Designing a nanobody against a Paenibacillus immunity protein

The target was an Immunity protein 63 domain-containing protein from Paenibacillus, possibly just one domain of it.

Target sequence: MIYHANQIIEKITTLLQKTTIYDQQHHMKWVRAPFFDQEPFELSPYVQITDEGYVLQMYERNVQMLNKLTTDVDDVVYWILEDTIQLILHTDRLQRQQDSSYTARDEISIEEQANQAFSEIGGIYEQWHHQHRRSTLETP

Starting nanobody (VHH): EVQLVESGGGLVQAGGSLRLFCAASGFYVRSSLTAWLRQAPGKRREWVALIYPDGDTDYADSVKDRFTISRDNAKNTVSLQMNSLKPEDTAIYFCARLVMRRGDLWGQGTQVTVSS

Here is the predicted structure of the unmutated complex.
């Protein structure tokens, strides 16, 4: 069964809302971008939904780096979770680099924070995160 | 080869304005997450401004309403317009591309000195 973009987005946002790092008002746009943005974002997920499944696409300098078909919606969900969590964590760490905002949290690695976010999500997505499945998924 | 080169720094009186430029090569600014940061003598590096691929922007509280980040996709540059400058804005200013999983890319920096 092939799901529509809004069904997949709703599943991802439901999962992200389990995490302490997610803010729907500020981060929802990054969950939607893989389906609706028309300009390539460097090394970010791009998903085309077809009758045959989900085409995973990724670009660097306008060169297509990935063009891979999957029929497993969980590949799409997982891929966007990995990317969105990384965007949240990196932008938060950057913006916390202000004189008044240094805290003990600034010493926790992005990897540890991502591990915590996936532990809050749980299930197969946590397992796939620990298996580093993003690298396998992004191999043509 | 991927590079960021900052320019436009200099000496300016308090209350004045200055515009910094960040020239990118080897990647496109229109599809990148680009930031300005600064480091004053004896202080930690701090974030100043961020521009997203969709054109949204974020600013540190200390520079909000005085600084404007923008980009020129045709010239592949990001700039920082700095108005109402204060001595506290004295720092080396860096342009950075956030690559998340591949490490950040940094320029060499450009000195801004605001005299009182």
């Amino acid at each position: 069964m092939i799901y529509h973009a809004n069904q997949i987005i709703e599943k991802i946002t439901t999962l992200l809302q389990k995490t302490t790092i997610y803010d729907q008002q500020h981060h929802m746009k990054w969950v939607r971008a893989p389906f609706f943005d028309q300009e390539p974002f460097e090394l970010s997920p791009y998903v085309q939904i077809t009758d045959e499944g989900y085409v995973l696409q990724m670009y660097e300098r306008n060169v297509q780096m990935l063009n891979k078909l999957t029929t497993d919606v969980d590949d799409v969900v997982y891929w966007i979770l990995e990317d969105t969590i990384q965007l949240i964590l990196h932008t938060d760490r950057l913006q916390r680099q202000q004189d008044s905002s240094y805290t003990a949290r600034d010493e926790i690695s992005i990897e540890e924070q991502a591990n915590q976010a996936f532990s809050e999500i749980g299930g197969i997505y946590e397992q796939w995160h620990h298996q580093h499945r993003r690298s396998t998924l992004e191999t043509p | 080869e991927v590079q960021l080169v900052e320019s436009g720094g200099g000496l300016v009186q308090a209350g004045g304005s200055l515009r910094l430029f960040c020239a990118a090569s080897g990647f496109y600014v229109r599809s990148s997450l680009t930031a300005w940061l600064r480091q004053a003598p004896g202080k930690r590096r701090e974030w100043v401004a961020l521009i997203y691929p969709d054109g949204d922007t974020d600013y540190a509280d200390s520079v909000k309403d005085r600084f404007t980040i923008s980009r020129d996709n045709a010239k592949n540059t990001v700039s920082l317009q700095m108005n109402s400058l204060k001595p506290e804005d004295t720092a080396i200013y860096f342009c950075a591309r956030l690559v998340m999983r591949r490490g950040d890319l940094w320029g060499q920096g450009t000195q801004v000195t605001v005299s009182s």

The target's site combined helical residues, including Lys29, Trp30 and a stretch from Gln86 to Gln95, with loops bearing Glu39 to Leu43, Arg61 and Gln98. Numbering runs sequentially along each chain and follows no antibody scheme. All structures and binding changes came from computer prediction, and none was measured. Each design was made from the best one so far, called the parent.

1. L33E replaced a CDR1 leucine that grazed the target's Phe41, Leu87 and Thr91. Versus the parent, it was predicted to bind far worse. The binder shifted to a different pose, with Glu33 making no lasting contact. This largely nonpolar patch probably could not accommodate a charge.

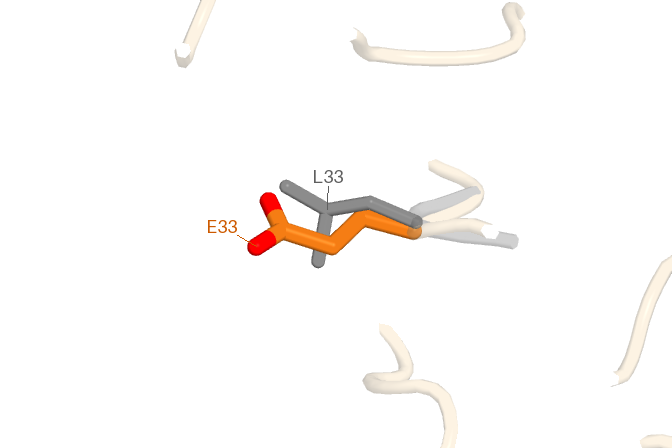
L33E with the parent superimposed and no target residue near enough to draw; close-ups show old side chains in gray, new ones in orange and target residues in blue. Throughout, dashed lines are the polar contacts of just the one model drawn; the text goes by what most predictions agree on, which may be fewer bonds.

2. Y52H+R97L+R101W changed CDR2 and CDR3. Tyr52 had rested on target Trp30, Arg97 had paired with target Glu42, and Arg101 had paired with target Glu138 while lying against the like-charged Arg134. With these substitutions, predicted binding came out far weaker than for the parent. No reliable pose emerged. Removing two salt bridges may have contributed, but the three effects could not be separated.

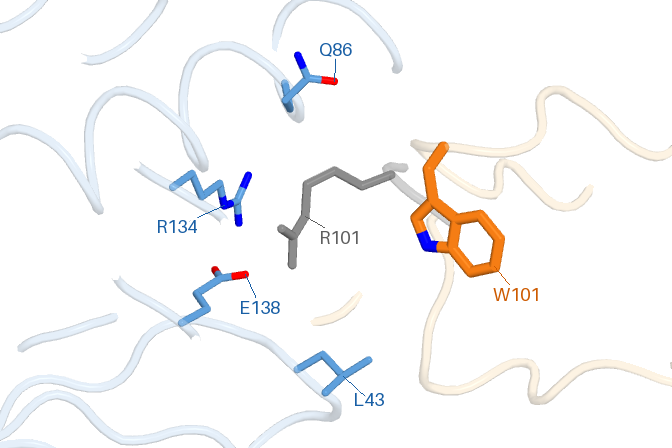
R101W with target Leu43, Gln86, Arg134 and Glu138.

3. G26K altered a CDR1 glycine whose backbone hydrogen-bonded to target Arg61. Carrying it, the binder was expected to bind worse than the parent. The bond survived, but binder Trp47 and Ala60 lost their packing with target Gln98, and binder Leu50 with target Leu94. Added positive charge near Arg61, or reduced backbone freedom, may have shifted the fit.

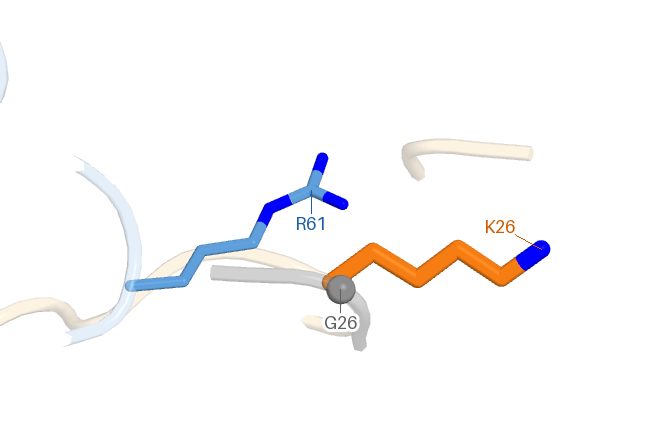
G26K with target Arg61.

4. D54W+M100H+R101E replaced CDR2's Asp54, which brushed target Lys29; CDR3's Met100, which lay against target Gln86, Leu87 and His90; and Arg101, the partner of target Glu138. Benchmarked against the parent, this design ranked far lower for predicted binding. Its placement was uncertain. Glu101 might have repelled Glu138, although either other substitution could have been responsible.

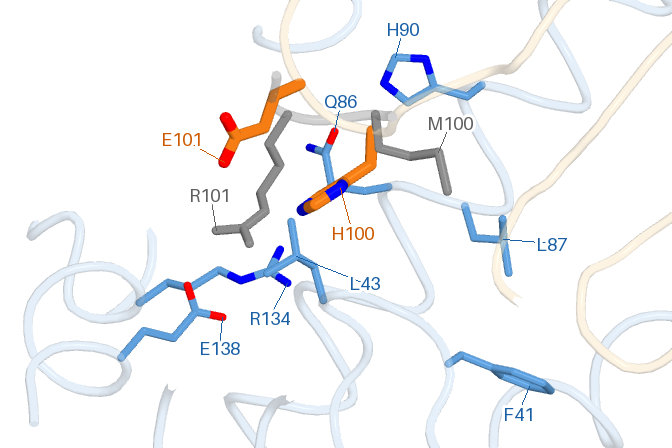
M100H+R101E with target Gln86, Leu87, His90, Arg134 and Glu138.

5. R30L+S31N+R101W again changed Arg101, together with two CDR1 residues: Arg30, at the fringe of target Glu39, and Ser31, hydrogen-bonded to target Glu42. Versus the parent, the design was predicted to bind far worse. No dependable arrangement was found. Two positive charges near target glutamates were gone, a plausible but unisolated cause.

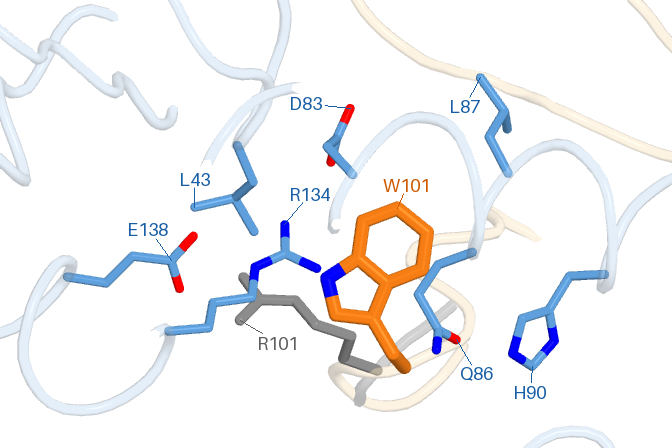
R101W with target Leu43, Gln86, Arg134 and Glu138.

6. F27Y added a hydroxyl to a CDR1 ring that only skimmed target Glu42 and Arg61. With F27Y, computed binding came out stronger than for the parent, and this design became the new parent. Tyr27 made no persistent contact, but binder Tyr52 gained a hydrogen bond to target Gln95, and binder Asp58 settled against the same residue. The benefit seemed indirect, with no local contact to explain it.

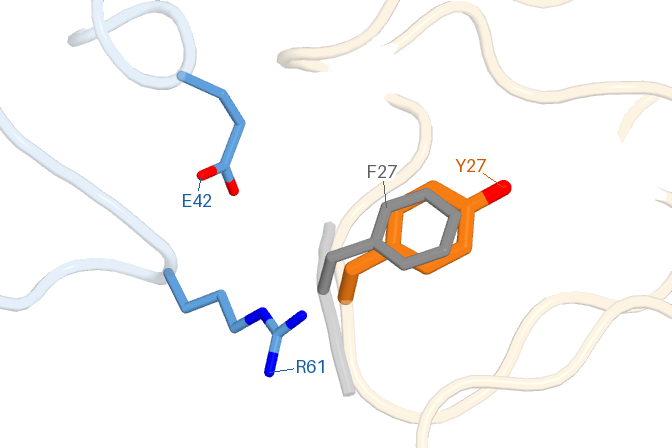
F27Y with target Glu42 and Arg61.

7. L50V shortened a CDR2 side chain that leaned on target Leu94. Carrying it, the binder was predicted to bind far worse than the parent. It could no longer be placed with confidence. Valine is also hydrophobic, so leucine's reach and shape probably mattered.

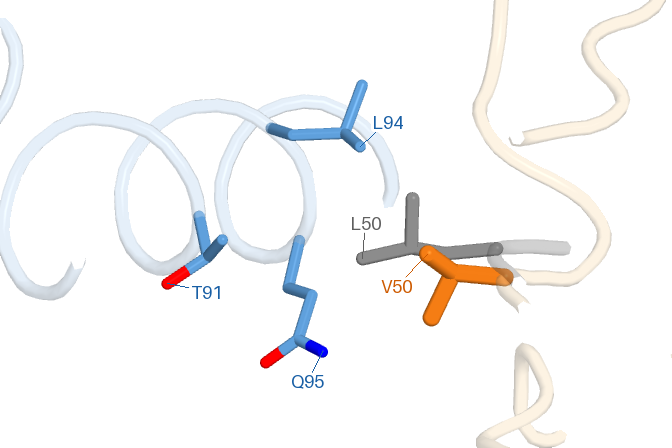
L50V with target Thr91, Leu94 and Gln95.

8. S31L+Y52E+R101Y changed Ser31, backbone-bonded to target Glu42; Tyr52, which met target Trp30 and Gln95; and Arg101, beside target Arg134 and Glu138. Benchmarked against the parent, the design ranked far lower for predicted binding. Leu31 kept the backbone bond and added packing, Glu52 paired with target Lys29 and bonded to Trp30, and Tyr101 touched target Gln86 and Arg134. However, the links from these positions to Gln95 and Glu138 vanished, as did binder Trp47's grip on target Gln97 and binder Leu50's on target Leu94. The new contacts apparently could not repay those losses.

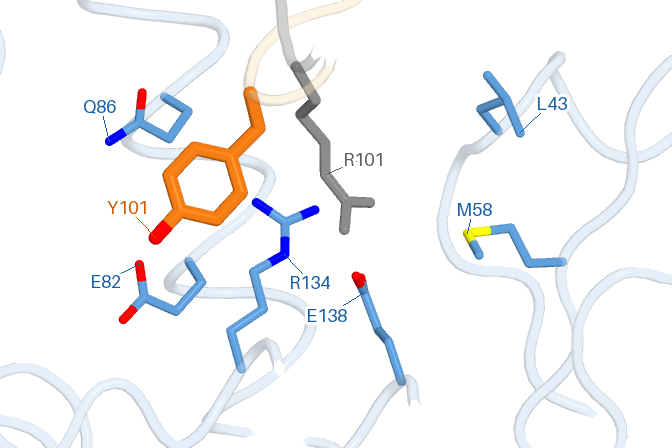
R101Y with target Leu43, Gln86, Arg134 and Glu138.

9. S31T+L33F+R102H changed Ser31, bonded to target Glu42; Leu33, now against target Leu87; and CDR3's Arg102, which touched target Leu43 and paired with target Glu60. Versus the parent, the design was predicted to bind better, and it became the parent. Thr31 bonded to Glu42 through backbone and side chain and touched target Glu39. Phe33 spanned target Phe41 and Leu87, while His102 kept Leu43 but gave up the salt bridge. Fuller packing in CDR1 may have helped, though no substitution could be credited alone.

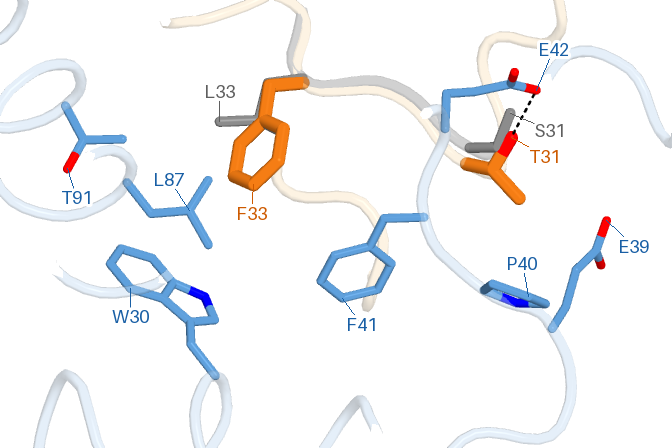
S31T+L33F with target Glu39, Phe41, Glu42, Leu87 and Thr91.

10. P53Q replaced a CDR2 proline resting on target Phe41. With P53Q, predicted binding came out weaker than for the parent. Gln53 still touched Phe41 and binder Phe33 reached target Thr91, but binder Tyr28 slipped off target Arg61. A rigid, nonpolar ring probably suited this aromatic neighbour better than a flexible amide.

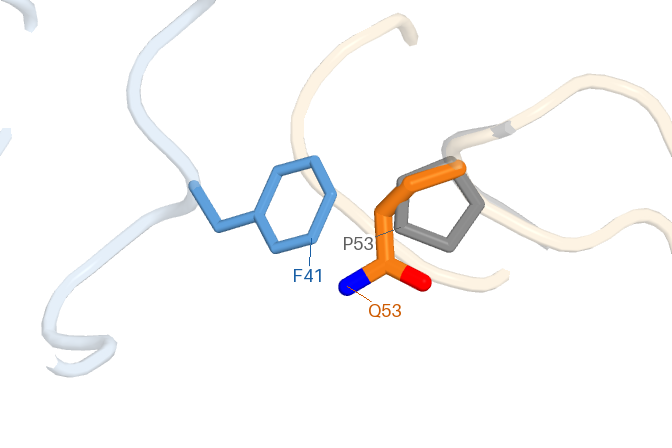
P53Q with target Phe41.

11. M100V shortened the CDR3 methionine that lay across target Leu87 and His90. Carrying it, the binder was expected to bind worse than the parent. Val100 touched target Gln86 and His90 but missed Leu87. A long, unbranched chain probably followed this helix surface more closely.

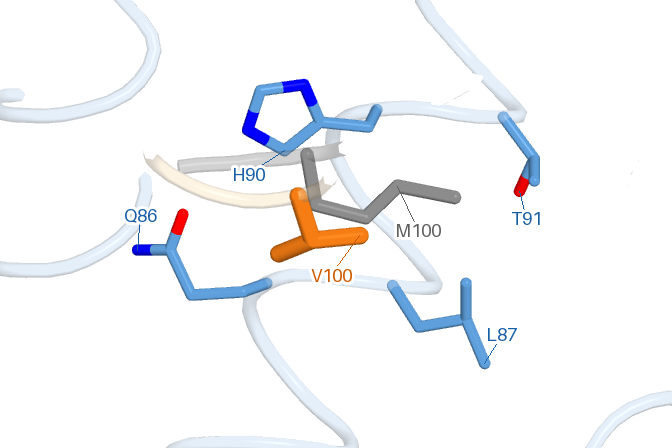
M100V with target Gln86, Leu87, His90 and Thr91.

12. Y52I removed the CDR2 tyrosine that rested on target Trp30 and hydrogen-bonded to target Gln95. Benchmarked against the parent, it ranked far lower for predicted binding. No trustworthy pose remained. Isoleucine, like the histidine and glutamate tried earlier, lacks tyrosine's large ring tipped with a hydroxyl, which probably let one residue serve both partners.

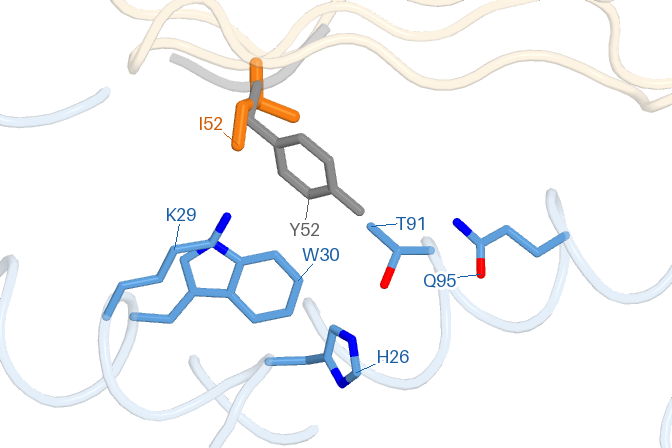
Y52I with target Lys29, Trp30, Thr91 and Gln95.

13. R30N replaced the CDR1 arginine, which by now formed a salt bridge with target Glu39. Versus the parent, it was predicted to bind worse. Asn30 hydrogen-bonded to Glu39, but binder Thr31 lost that residue, and binder Gly26 and Tyr28 let go of target Arg61. The long, charged side chain had probably helped to seat the loop.

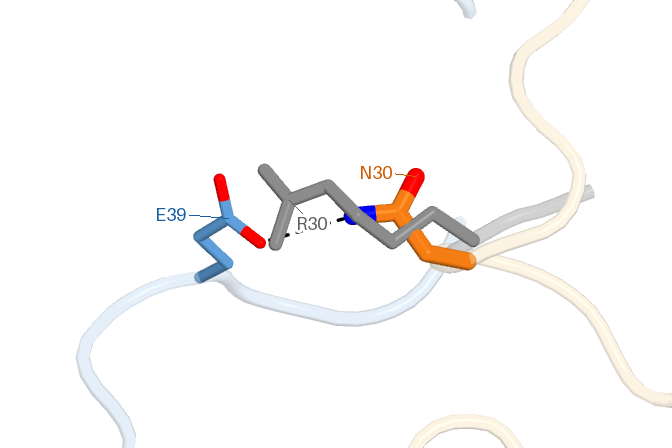
R30N with target Glu39.

14. Y27F+R30G+S32V changed three CDR1 residues: Tyr27, which grazed target Arg61; Arg30, paired with target Glu39; and Ser32, which brushed target Glu42. With these substitutions, computed binding came out far weaker than for the parent. Val32 packed against Glu42, but Gly30 held nothing, and binder Ala60 and Asp61 lost target Gln98. Losing the salt bridge probably contributed, as with R30N, and reversing F27Y may have added to the cost.

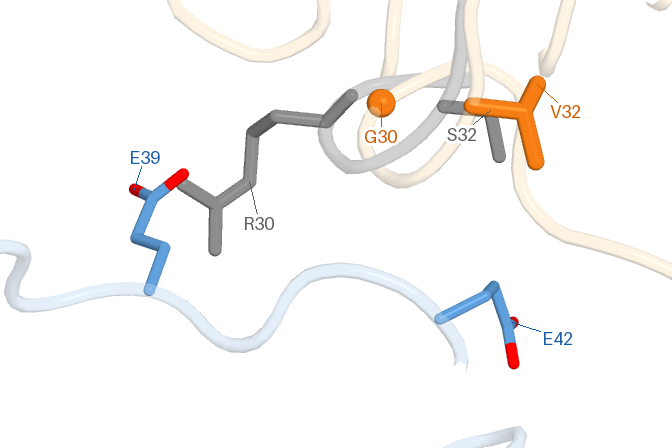
R30G+S32V with target Glu39 and Glu42.

15. Y27V removed the CDR1 ring at the edge of target Arg61. Carrying it, the binder was predicted to bind about as well as the parent, which was retained. Val27 made no sustained contact. A ring seemed unnecessary here, and the contacts did not explain why tyrosine had outdone phenylalanine.

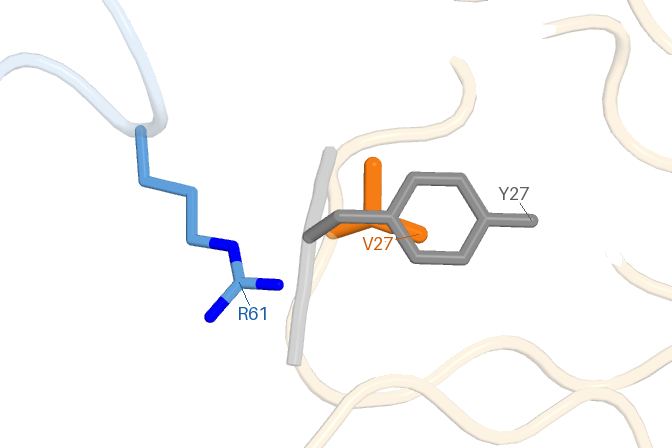
Y27V with target Arg61.

16. Y27F+Y28T+M100L changed Tyr27 and Tyr28, which respectively skimmed and rested on target Arg61, and Met100, which covered target Leu87 and His90. Benchmarked against the parent, the design ranked lower for predicted binding. Leu100 kept both contacts and added a backbone bond to His90, but Thr28 left Arg61, and binder Phe33 lost target Phe41. Weaker CDR1 packing was a plausible cause, though leucine's own effect remained unknown.

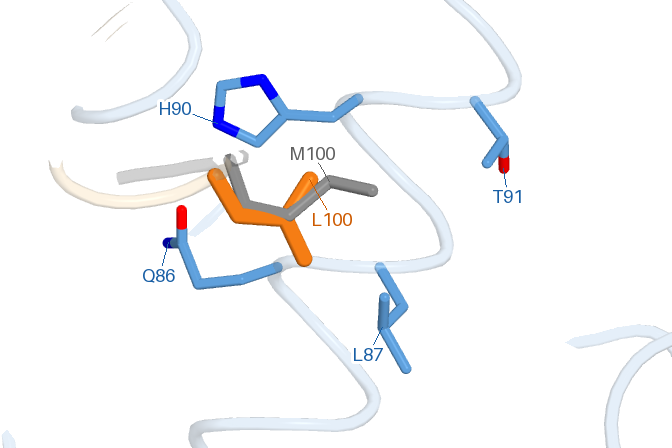
M100L with target Gln86, Leu87, His90 and Thr91.

The best design overall was design 9, carrying F27Y+S31T+L33F+R102H. It was predicted to bind far better than the start, with a confidently modelled interface.

Final sequence: EVQLVESGGGLVQAGGSLRLFCAASGYYVRTSFTAWLRQAPGKRREWVALIYPDGDTDYADSVKDRFTISRDNAKNTVSLQMNSLKPEDTAIYFCARLVMRHGDLWGQGTQVTVSS

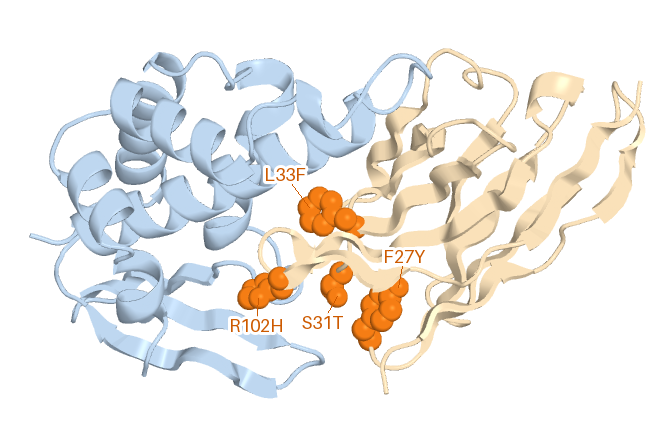
The final complex, with the target in pale blue, the binder in pale orange and side chains that differ from the start as orange spheres.

The predictions favored a well-fitted hydrophobic centre. On the binder, that meant Leu50 against target Leu94, Tyr52 spanning target Trp30 and Gln95, Pro53 against target Phe41, and Met100 across target Leu87 and His90. Phe33 extended this packing, although it was tested only in combination. Framework Trp47 covered the target around Leu94 to Gln98 but was never varied.

Around that centre, the predictions favored glycine at binder position 26, arginine at 30 for target Glu39, and a small hydroxyl-bearing residue at 31 for target Glu42. Binder Asp54 and Asp56 paired with target Lys29, and binder Arg101 with target Glu138, though their individual worth was not isolated. Position 27 accepted tyrosine or valine. The changes to avoid were glutamate at 33, lysine at 26, glutamine at 53, loss of the charge at 30, and shorter, beta-branched side chains at 50, 52 or 100.